Engineer: The target is an ArsR/SmtB family transcription factor from Heyndrickxia coagulans.

Target sequence: MTTSSPSENNGTPATLDEISFFGKALSEPMRIRILSLIARKEGVKAQEMAEKLDLNPATISRHLNILKNCKLITETKQKSHNIYFINHSEFRRWAKQLEGEQFLKVSD

Starting minibinder sequence: MKSLEEKLEEINEKFEEELKKYKKEGLSKKEVIKVLKKIAKQGYKELGGSEEIFIAFLIVGTYNYIKLLKQ

Backbone model:
């Protein structure tokens, strides 16, 4: 058992701030494309995604940092470059919250 | 092939339109969730269908719904 917050999973309602943070991050179409690429191929390099999406390196790096800060992807170093994976546990957490209708309990 | 970004914008617009109708009509939580799942299913079909993309569209739909309630 970690010493961190006990409110992280198992039906705990998402906060308004949390829903807003994730919703803003995912409302950008290019970040959805990036997630789709990573979901299809585990261990994707940033350069590979930049080439497929016709983005310059600074732009892809910005999008990846936003997704990483939301914990929707993870970054691992492989030799001289970083590779990216879907954070499946975070997506499972969201699946539980959305199916449990917990987002509708967020009050004004 | 300009259209992926436009398709994603259209899906977000569909979320806003449908949620405004449901807020106006006073629909139940179950009905709202049903609409969000329908739109999210359309979005993931267009992107090649992964569970993560379906969940991503549900999060976006939830965000749009909460924004609408806060108005």
């Amino acid at each position: 058992m970690t010493t961190s917050s006990p409110s992280e999973n198992n039906g705990t309602p998402a906060t308004l701030d949390e829903i807003s943070f994730f919703g803003k991050a995912l409302s950008e179409p290019m970040r959805i494309r990036i997630l789709s690429l990573i979901a299809r191929k585990e261990g994707v390099k940033a350069q590979e995604m930049a080439e497929k999406l016709d983005l310059n390196p600074a732009t892809i790096s910005r999008h990846l940092n936003i997704l990483k800060n939301c914990k929707l992807i993870t970054e691992t170093k492989q030799k001289s470059h970083n590779i990216y994976f879907i954070n499946h546990s975070e997506f499972r957490r969201w699946a539980k919250q959305l199916e449990g209708e917990q987002f509708l309990k967020v009050s004004d | 092939m300009k259209s992926l970004e436009e398709k994603l914008e259209e899906i977000n617009e569909k979320f806003e339109e449908e949620l405004k109708k449901y807020k106006k009509e006073g629909l139940s939580k179950k009905e709202v969730i049903k609409v969000l799942k329908k739109i999210a299913k359309q979005g993931y079909k267009e992107l090649g269908g992964s569970e993560e993309i379906f969940i991503a569209f549900l999060i976006v739909g939830t965000y749009n719904y909460i924004k609408l309630l806060k108005q």

Analyst: All structures and binding outcomes here are computed predictions, not measurements.

Engineer: The binder's Ile53, in helix 3, rests against the target's Leu35 and Ser36. Does I53M gain affinity?

Analyst: No, it reduces predicted affinity, so the starting design remains the current lead. The variant has no reliable pose, which leaves the cause uncertain.

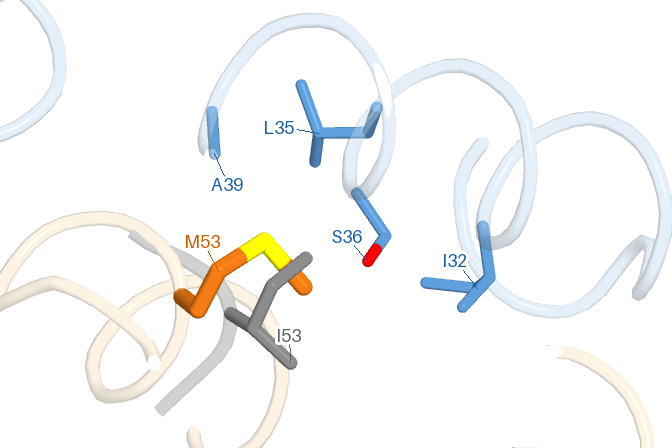
I53M near the target's Ile32, Leu35, Ser36 and Ala39, with the old side chain gray, the new one orange and target residues blue. Here and below, any dashes link polar atoms that lie close in one sampled model; the text follows the consensus of the predictions, so the two can differ.

Engineer: The binder's Val60, in helix 3, touches the target's Leu26. How does V60I compare with the current lead?

Analyst: It matches it closely in predicted affinity and is not kept. Isoleucine also reaches the target's Ile32, so the extra carbon seems to fit without helping.

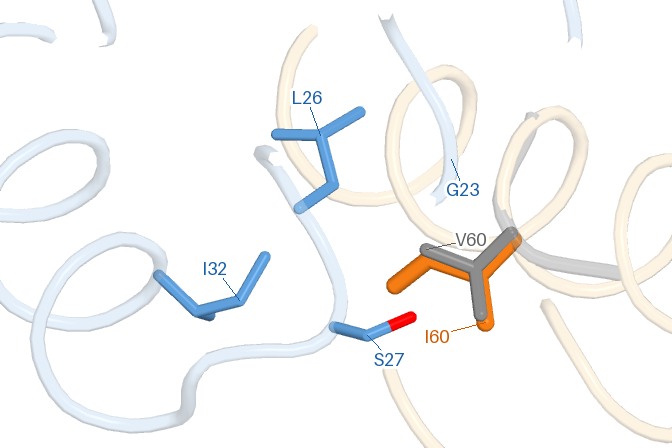
V60I with the target's Gly23, Leu26, Ser27 and Ile32.

Engineer: In helix 1, the binder's Leu4 lies against the target's Arg33. What happens to binding with L4E?

Analyst: Predicted binding increases, and this becomes the current lead. Glutamate keeps that contact and adds a salt bridge, probably complementing the arginine's positive charge as leucine cannot.

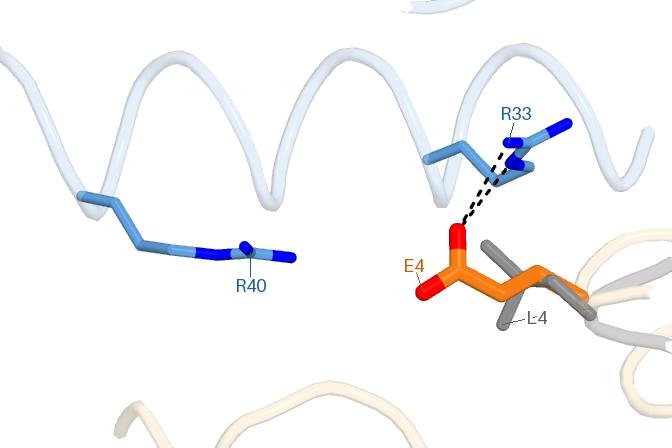
L4E with the target's Arg33 and Arg40.

Engineer: The binder's Lys29, in helix 2, has no stable target contact in the current lead. Does K29M improve affinity?

Analyst: No, predicted affinity falls, so lysine stays. Methionine reaches the target's Phe103, but the binder's Glu4 stops packing against the target's Arg33. Whether that distant change causes the drop is unclear.

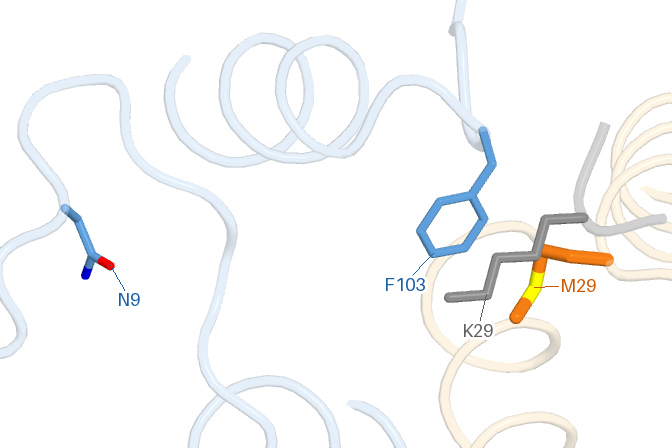
K29M with the target's Asn9 and Phe103.

Engineer: The binder's Asn12, in helix 1, only grazes the target's Ser27 and Pro29. How does N12L compare?

Analyst: It outperforms the current lead in predicted affinity and takes its place. Leucine settles against both residues and the target's Ile32, likely covering a largely nonpolar patch better than an amide can. The binder's Glu9 also meets the target's Pro29, though Glu4 loses its packing on the target's Arg33.

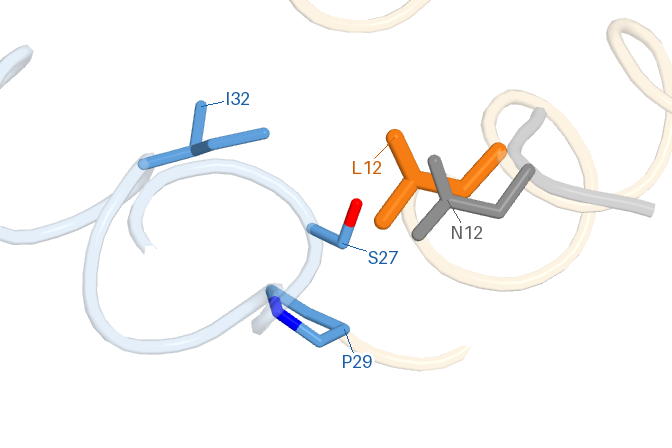
N12L with the target's Ser27, Pro29 and Ile32.

Engineer: In helix 2, the binder's Ile33 contacts the target's Leu104. What does I33V do to binding?

Analyst: Predicted binding stays put, and isoleucine is retained. Valine still meets the target's Leu104 and also touches its Glu101, so the missing carbon appears dispensable.

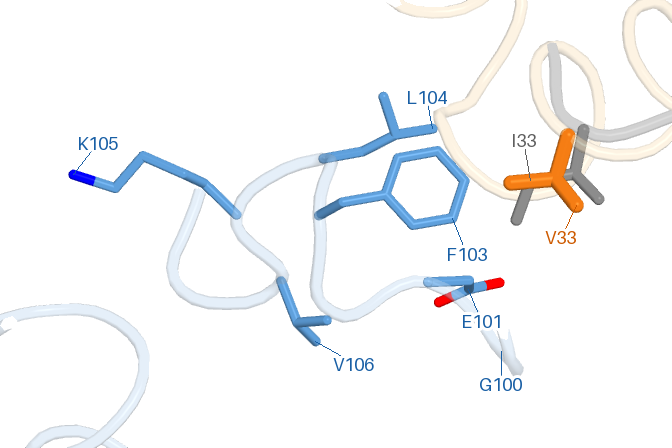
I33V beside the target's loop from Gly100 to Val106.

Engineer: The binder's Ile53 still sits on the target's Leu35 and Ser36. Does I53M gain affinity now that L4E/N12L is in place?

Analyst: No, predicted affinity drops sharply, and it is discarded. Methionine touches the same residues, but the binder's Ala56 loses the target's Leu26. The longer, unbranched side chain may disturb how helix 3 seats.

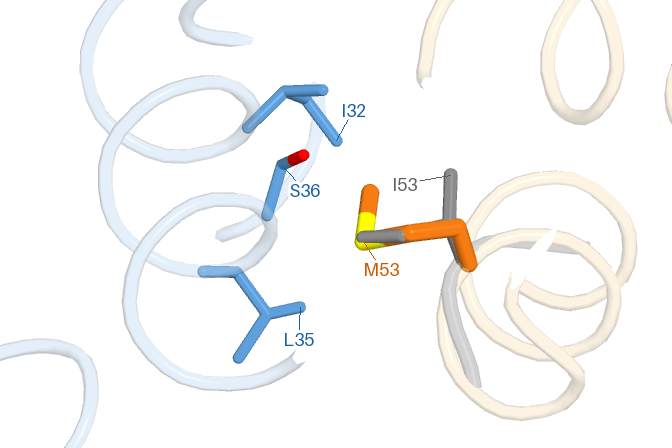
I53M with the target's Ile32, Leu35 and Ser36.

Engineer: The binder's Leu58, in helix 3, meets the target's Leu98. How does L58F compare with the current lead?

Analyst: It falls far short in predicted affinity, so leucine stays. Phenylalanine keeps the contact, while the binder's Glu9 leaves the target's Pro29 and Glu4 gains a salt bridge to the target's Arg40. The bulky ring may shift the binder's fit.

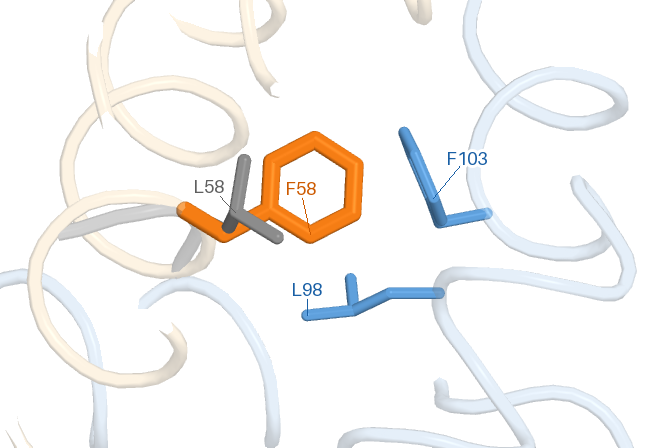
L58F with the target's Leu98 and Phe103.

Engineer: In helix 3, the binder's Tyr63 lies across the target's Ser20, Gly23 and Lys24. What happens with Y63Q?

Analyst: Predicted binding decreases, and it is set aside. Glutamine touches the target's Ile19 and Gly23 but gives up Ser20 and Lys24, though that alone may not explain the decline.

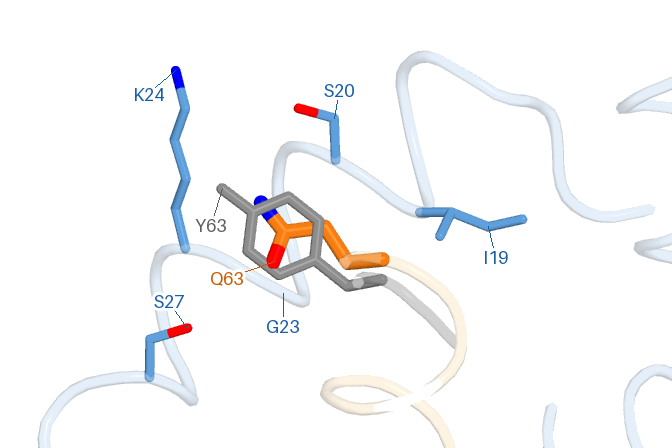
Y63Q with the target's Ile19, Ser20, Gly23, Lys24 and Ser27.

Engineer: The binder's neighboring Thr62 contacts the target's Ile19, Phe103 and Leu104. Does T62K raise affinity?

Analyst: Yes, predicted affinity improves, making this the current lead. Lysine keeps the target's Ile19 and Phe103, leaves Leu104 and forms a salt bridge with Glu101. The binder's Tyr63 also gains the target's Ile19. Lysine probably suits this spot by pairing a nonpolar stem with a charged tip.

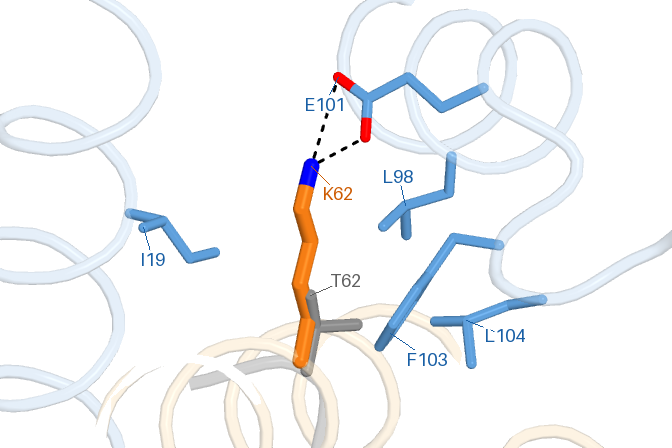
T62K with the target's Ile19, Leu98, Glu101, Phe103 and Leu104.

Engineer: The binder's Tyr63 now covers the target's Ile19, Ser20, Gly23 and Lys24. How does Y63D compare?

Analyst: It falls well below the current lead in predicted affinity and is dropped. No dependable pose emerges. Perhaps a short, charged side chain is costly to bury against this target helix.

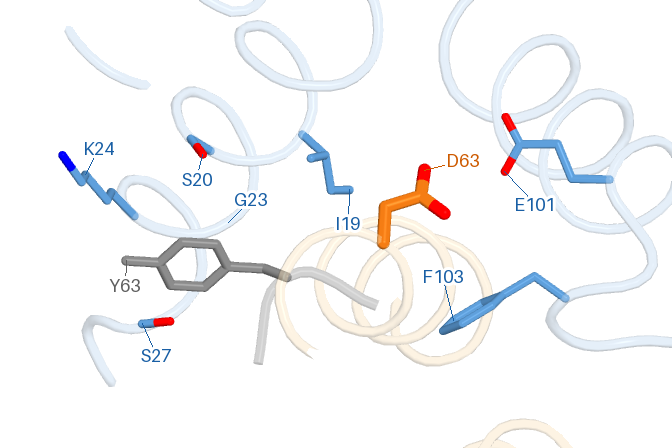
Y63D laid onto the current lead's pose, near the target's Ile19, Ser20, Gly23 and Lys24.

Engineer: The binder's Leu36, in helix 2, rests on the target's Phe103. What happens to binding with L36A?

Analyst: Predicted binding decreases greatly, so leucine stays. Alanine makes no lasting target contact, and helix 1 contacts rearrange, breaking the salt bridge from the binder's Glu4 to the target's Arg33. Leucine may both hold Phe103 and support the binder's fold.

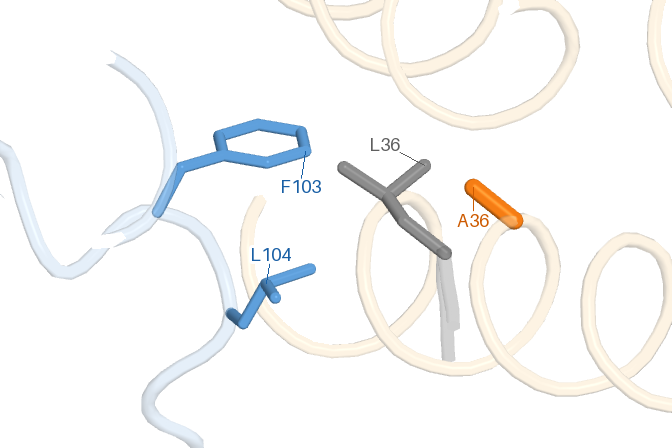
L36A with the target's Phe103 and Leu104.

Engineer: Back to the binder's Tyr63, on the target's Ile19, Ser20, Gly23 and Lys24. Does Y63S gain affinity?

Analyst: No, predicted affinity is essentially unchanged, and tyrosine is retained. Serine touches only the target's Ile19, while the binder's Leu47 gains packing on the target's Ser36. The ring therefore seems dispensable here, and its loss alone cannot explain the glutamine and aspartate results.

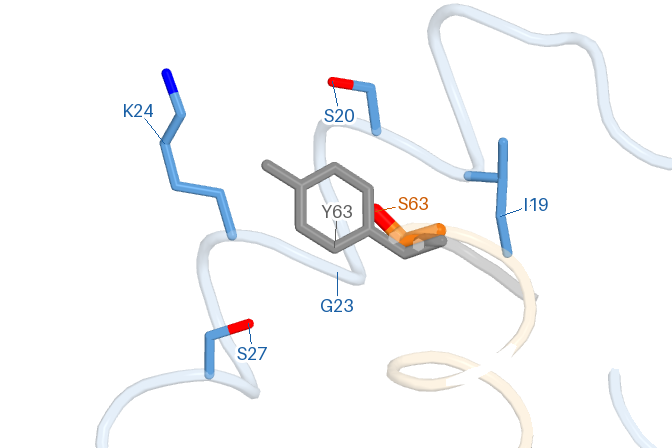
Y63S with the target's Ile19, Ser20, Gly23, Lys24 and Ser27.

Engineer: In helix 1, the binder's Leu8 meets the target's Pro29, Ile32 and Arg33. How does L8I compare?

Analyst: It surpasses the current lead in predicted affinity and is carried forward. Isoleucine touches the same residues, so its shape may simply fit better. Elsewhere, the binder's Glu4 packs on the target's Arg33 again, and Lys29 and Val32 take over from Leu58 against the target's Leu104. The binder's Ile66 leaves the target's Leu16, and Lys62 loses its salt bridge, which thus seems optional.

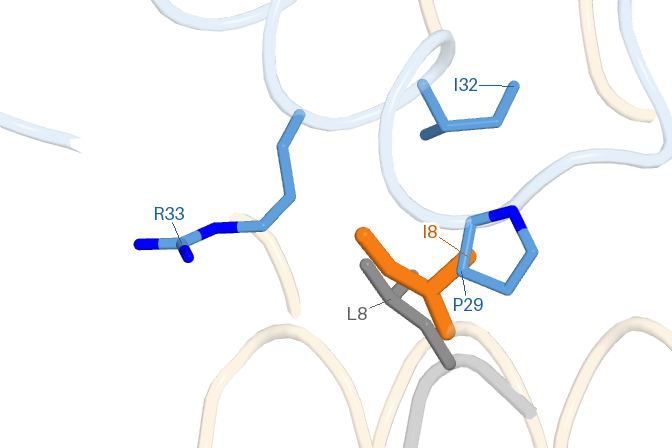
L8I with the target's Pro29, Ile32 and Arg33.

Engineer: The binder's Ser50, in a loop, just brushes the target's Ala39. What does S50L do to binding?

Analyst: Predicted binding holds level, and serine stays. Leucine contacts the target's Ser36, Ala39 and Arg40, and the salt bridge from the binder's Lys62 returns. Losses may offset this: the binder's Lys29 and Val32 leave the target's Leu104, and Lys62 gives up a hydrogen bond to the target's Gln102 backbone.

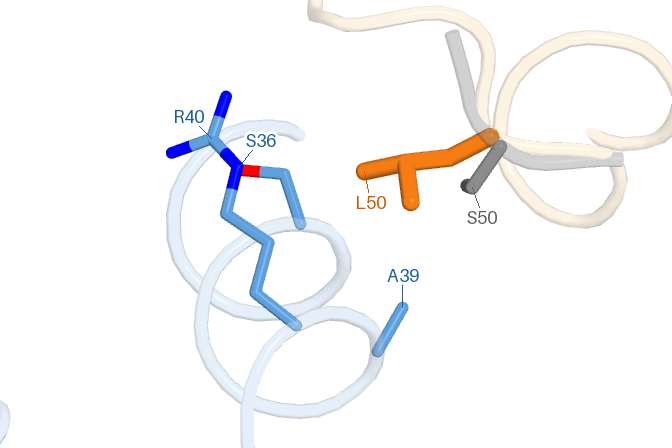
S50L with the target's Ser36, Ala39 and Arg40.

Engineer: The binder's Leu12 sits against the target's Ser27 and Pro29. Does L12A improve affinity?

Analyst: No, it lowers predicted affinity and is not kept. Alanine holds no consistent target contact. Together with the asparagine result, this suggests the position needs both reach and nonpolar character.

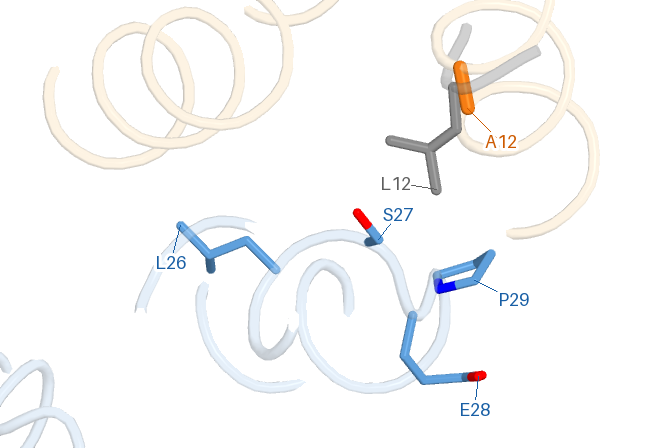
L12A with the target's Leu26, Ser27, Glu28 and Pro29.

Engineer: Late in helix 3, the binder's Ile66 touches the target's Val106. How does I66V compare?

Analyst: Its predicted affinity is close to the current lead's, so isoleucine stays. Valine meets the target's Leu16 and Ile19 instead, apparently an even trade of hydrophobic partners.

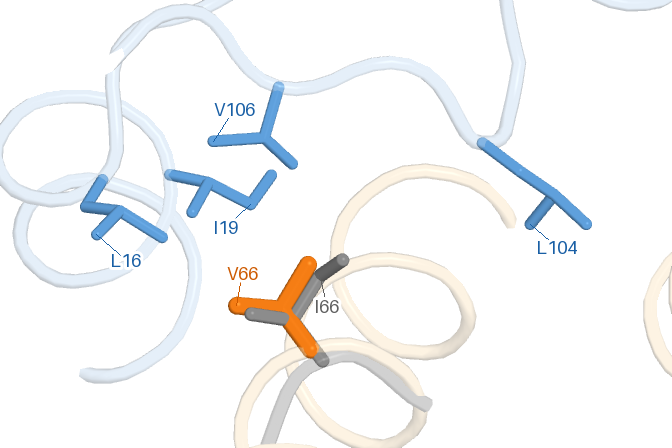
I66V with the target's Leu16, Ile19, Leu104 and Val106.

Engineer: The binder's Phe57, in helix 3, only skims the target's Ile32. What happens with F57Y?

Analyst: Predicted binding barely moves, and phenylalanine is retained. Tyrosine makes the same marginal contact, so its hydroxyl seems to add little. The binder's Leu47 loses a backbone hydrogen bond to the target's Arg40 without evident cost.

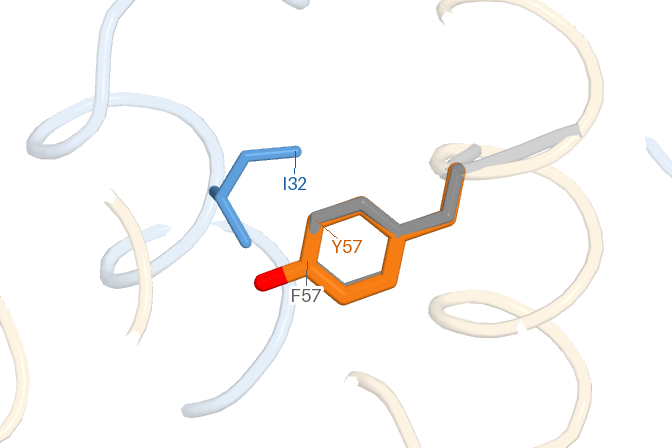
F57Y with the target's Ile32.

Engineer: The binder's Asn64, in helix 3, has no persistent target contact. Does N64Y gain affinity?

Analyst: No, predicted affinity is about the same, and it is not adopted. Tyrosine only grazes the target's Ser27, probably too little to matter. The binder's Lys37 gains the target's Phe103, while Lys62 loses its hydrogen bond to the target's Gln102 backbone.

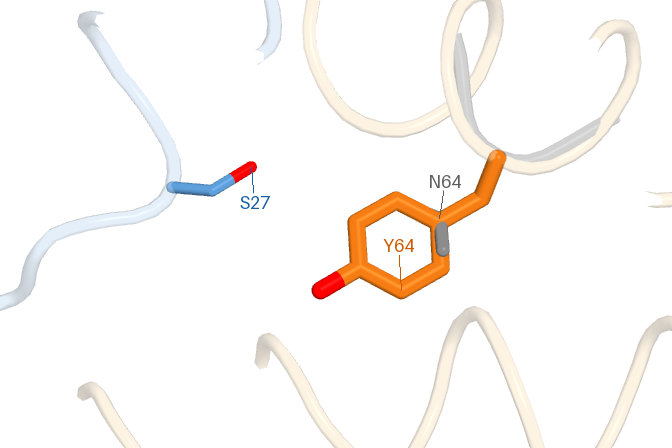
N64Y with the target's Ser27.

Engineer: Which design comes out best overall?

Analyst: The one carrying L4E/L8I/N12L/T62K. Its predicted binding is far better than the starting design's, and its interface is modelled with confidence.

Final sequence: MKSEEEKIEEILEKFEEELKKYKKEGLSKKEVIKVLKKIAKQGYKELGGSEEIFIAFLIVGKYNYIKLLKQ

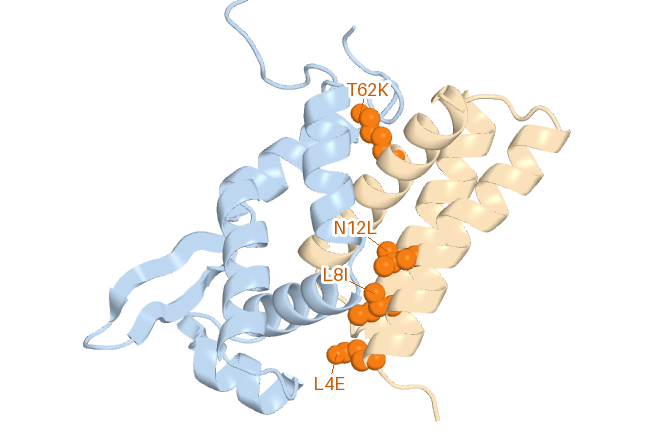
The final complex, with the target pale blue, the binder pale orange and side chains that differ from the start as orange spheres.

Engineer: What does this target want from a binder?

Analyst: On the binder's helix 1, the predictions favor glutamate at position 4, facing the target's Arg33 and Arg40, with isoleucine at 8 and leucine at 12 around the target's Pro29.

On helix 3, they favor isoleucine at 53 against the target's Leu35 and Ser36, and leucine at 58 against its Leu98. The binder's Ile55, Ala56, Ile59 and Val60 cover the target's hydrophobic Phe22, Leu26, Phe91 and Trp94, and Glu52 hydrogen-bonds to the target's His88, though of these only position 60 is tested.

The target's C-terminal loop appears to want leucine at binder position 36 against its Phe103, and lysine at 62, which in the final design hydrogen-bonds to the backbone of the target's Gln102, Phe103 and Lys105.

The predictions disfavor methionine at binder positions 29 and 53, phenylalanine at 58, alanine at 12 and 36, and glutamine or aspartate at 63, where serine is tolerated. Conservative replacements at 33, 57, 60 and 66, or larger side chains at 50 and 64, leave predicted binding about level, so an added contact is not in itself a gain.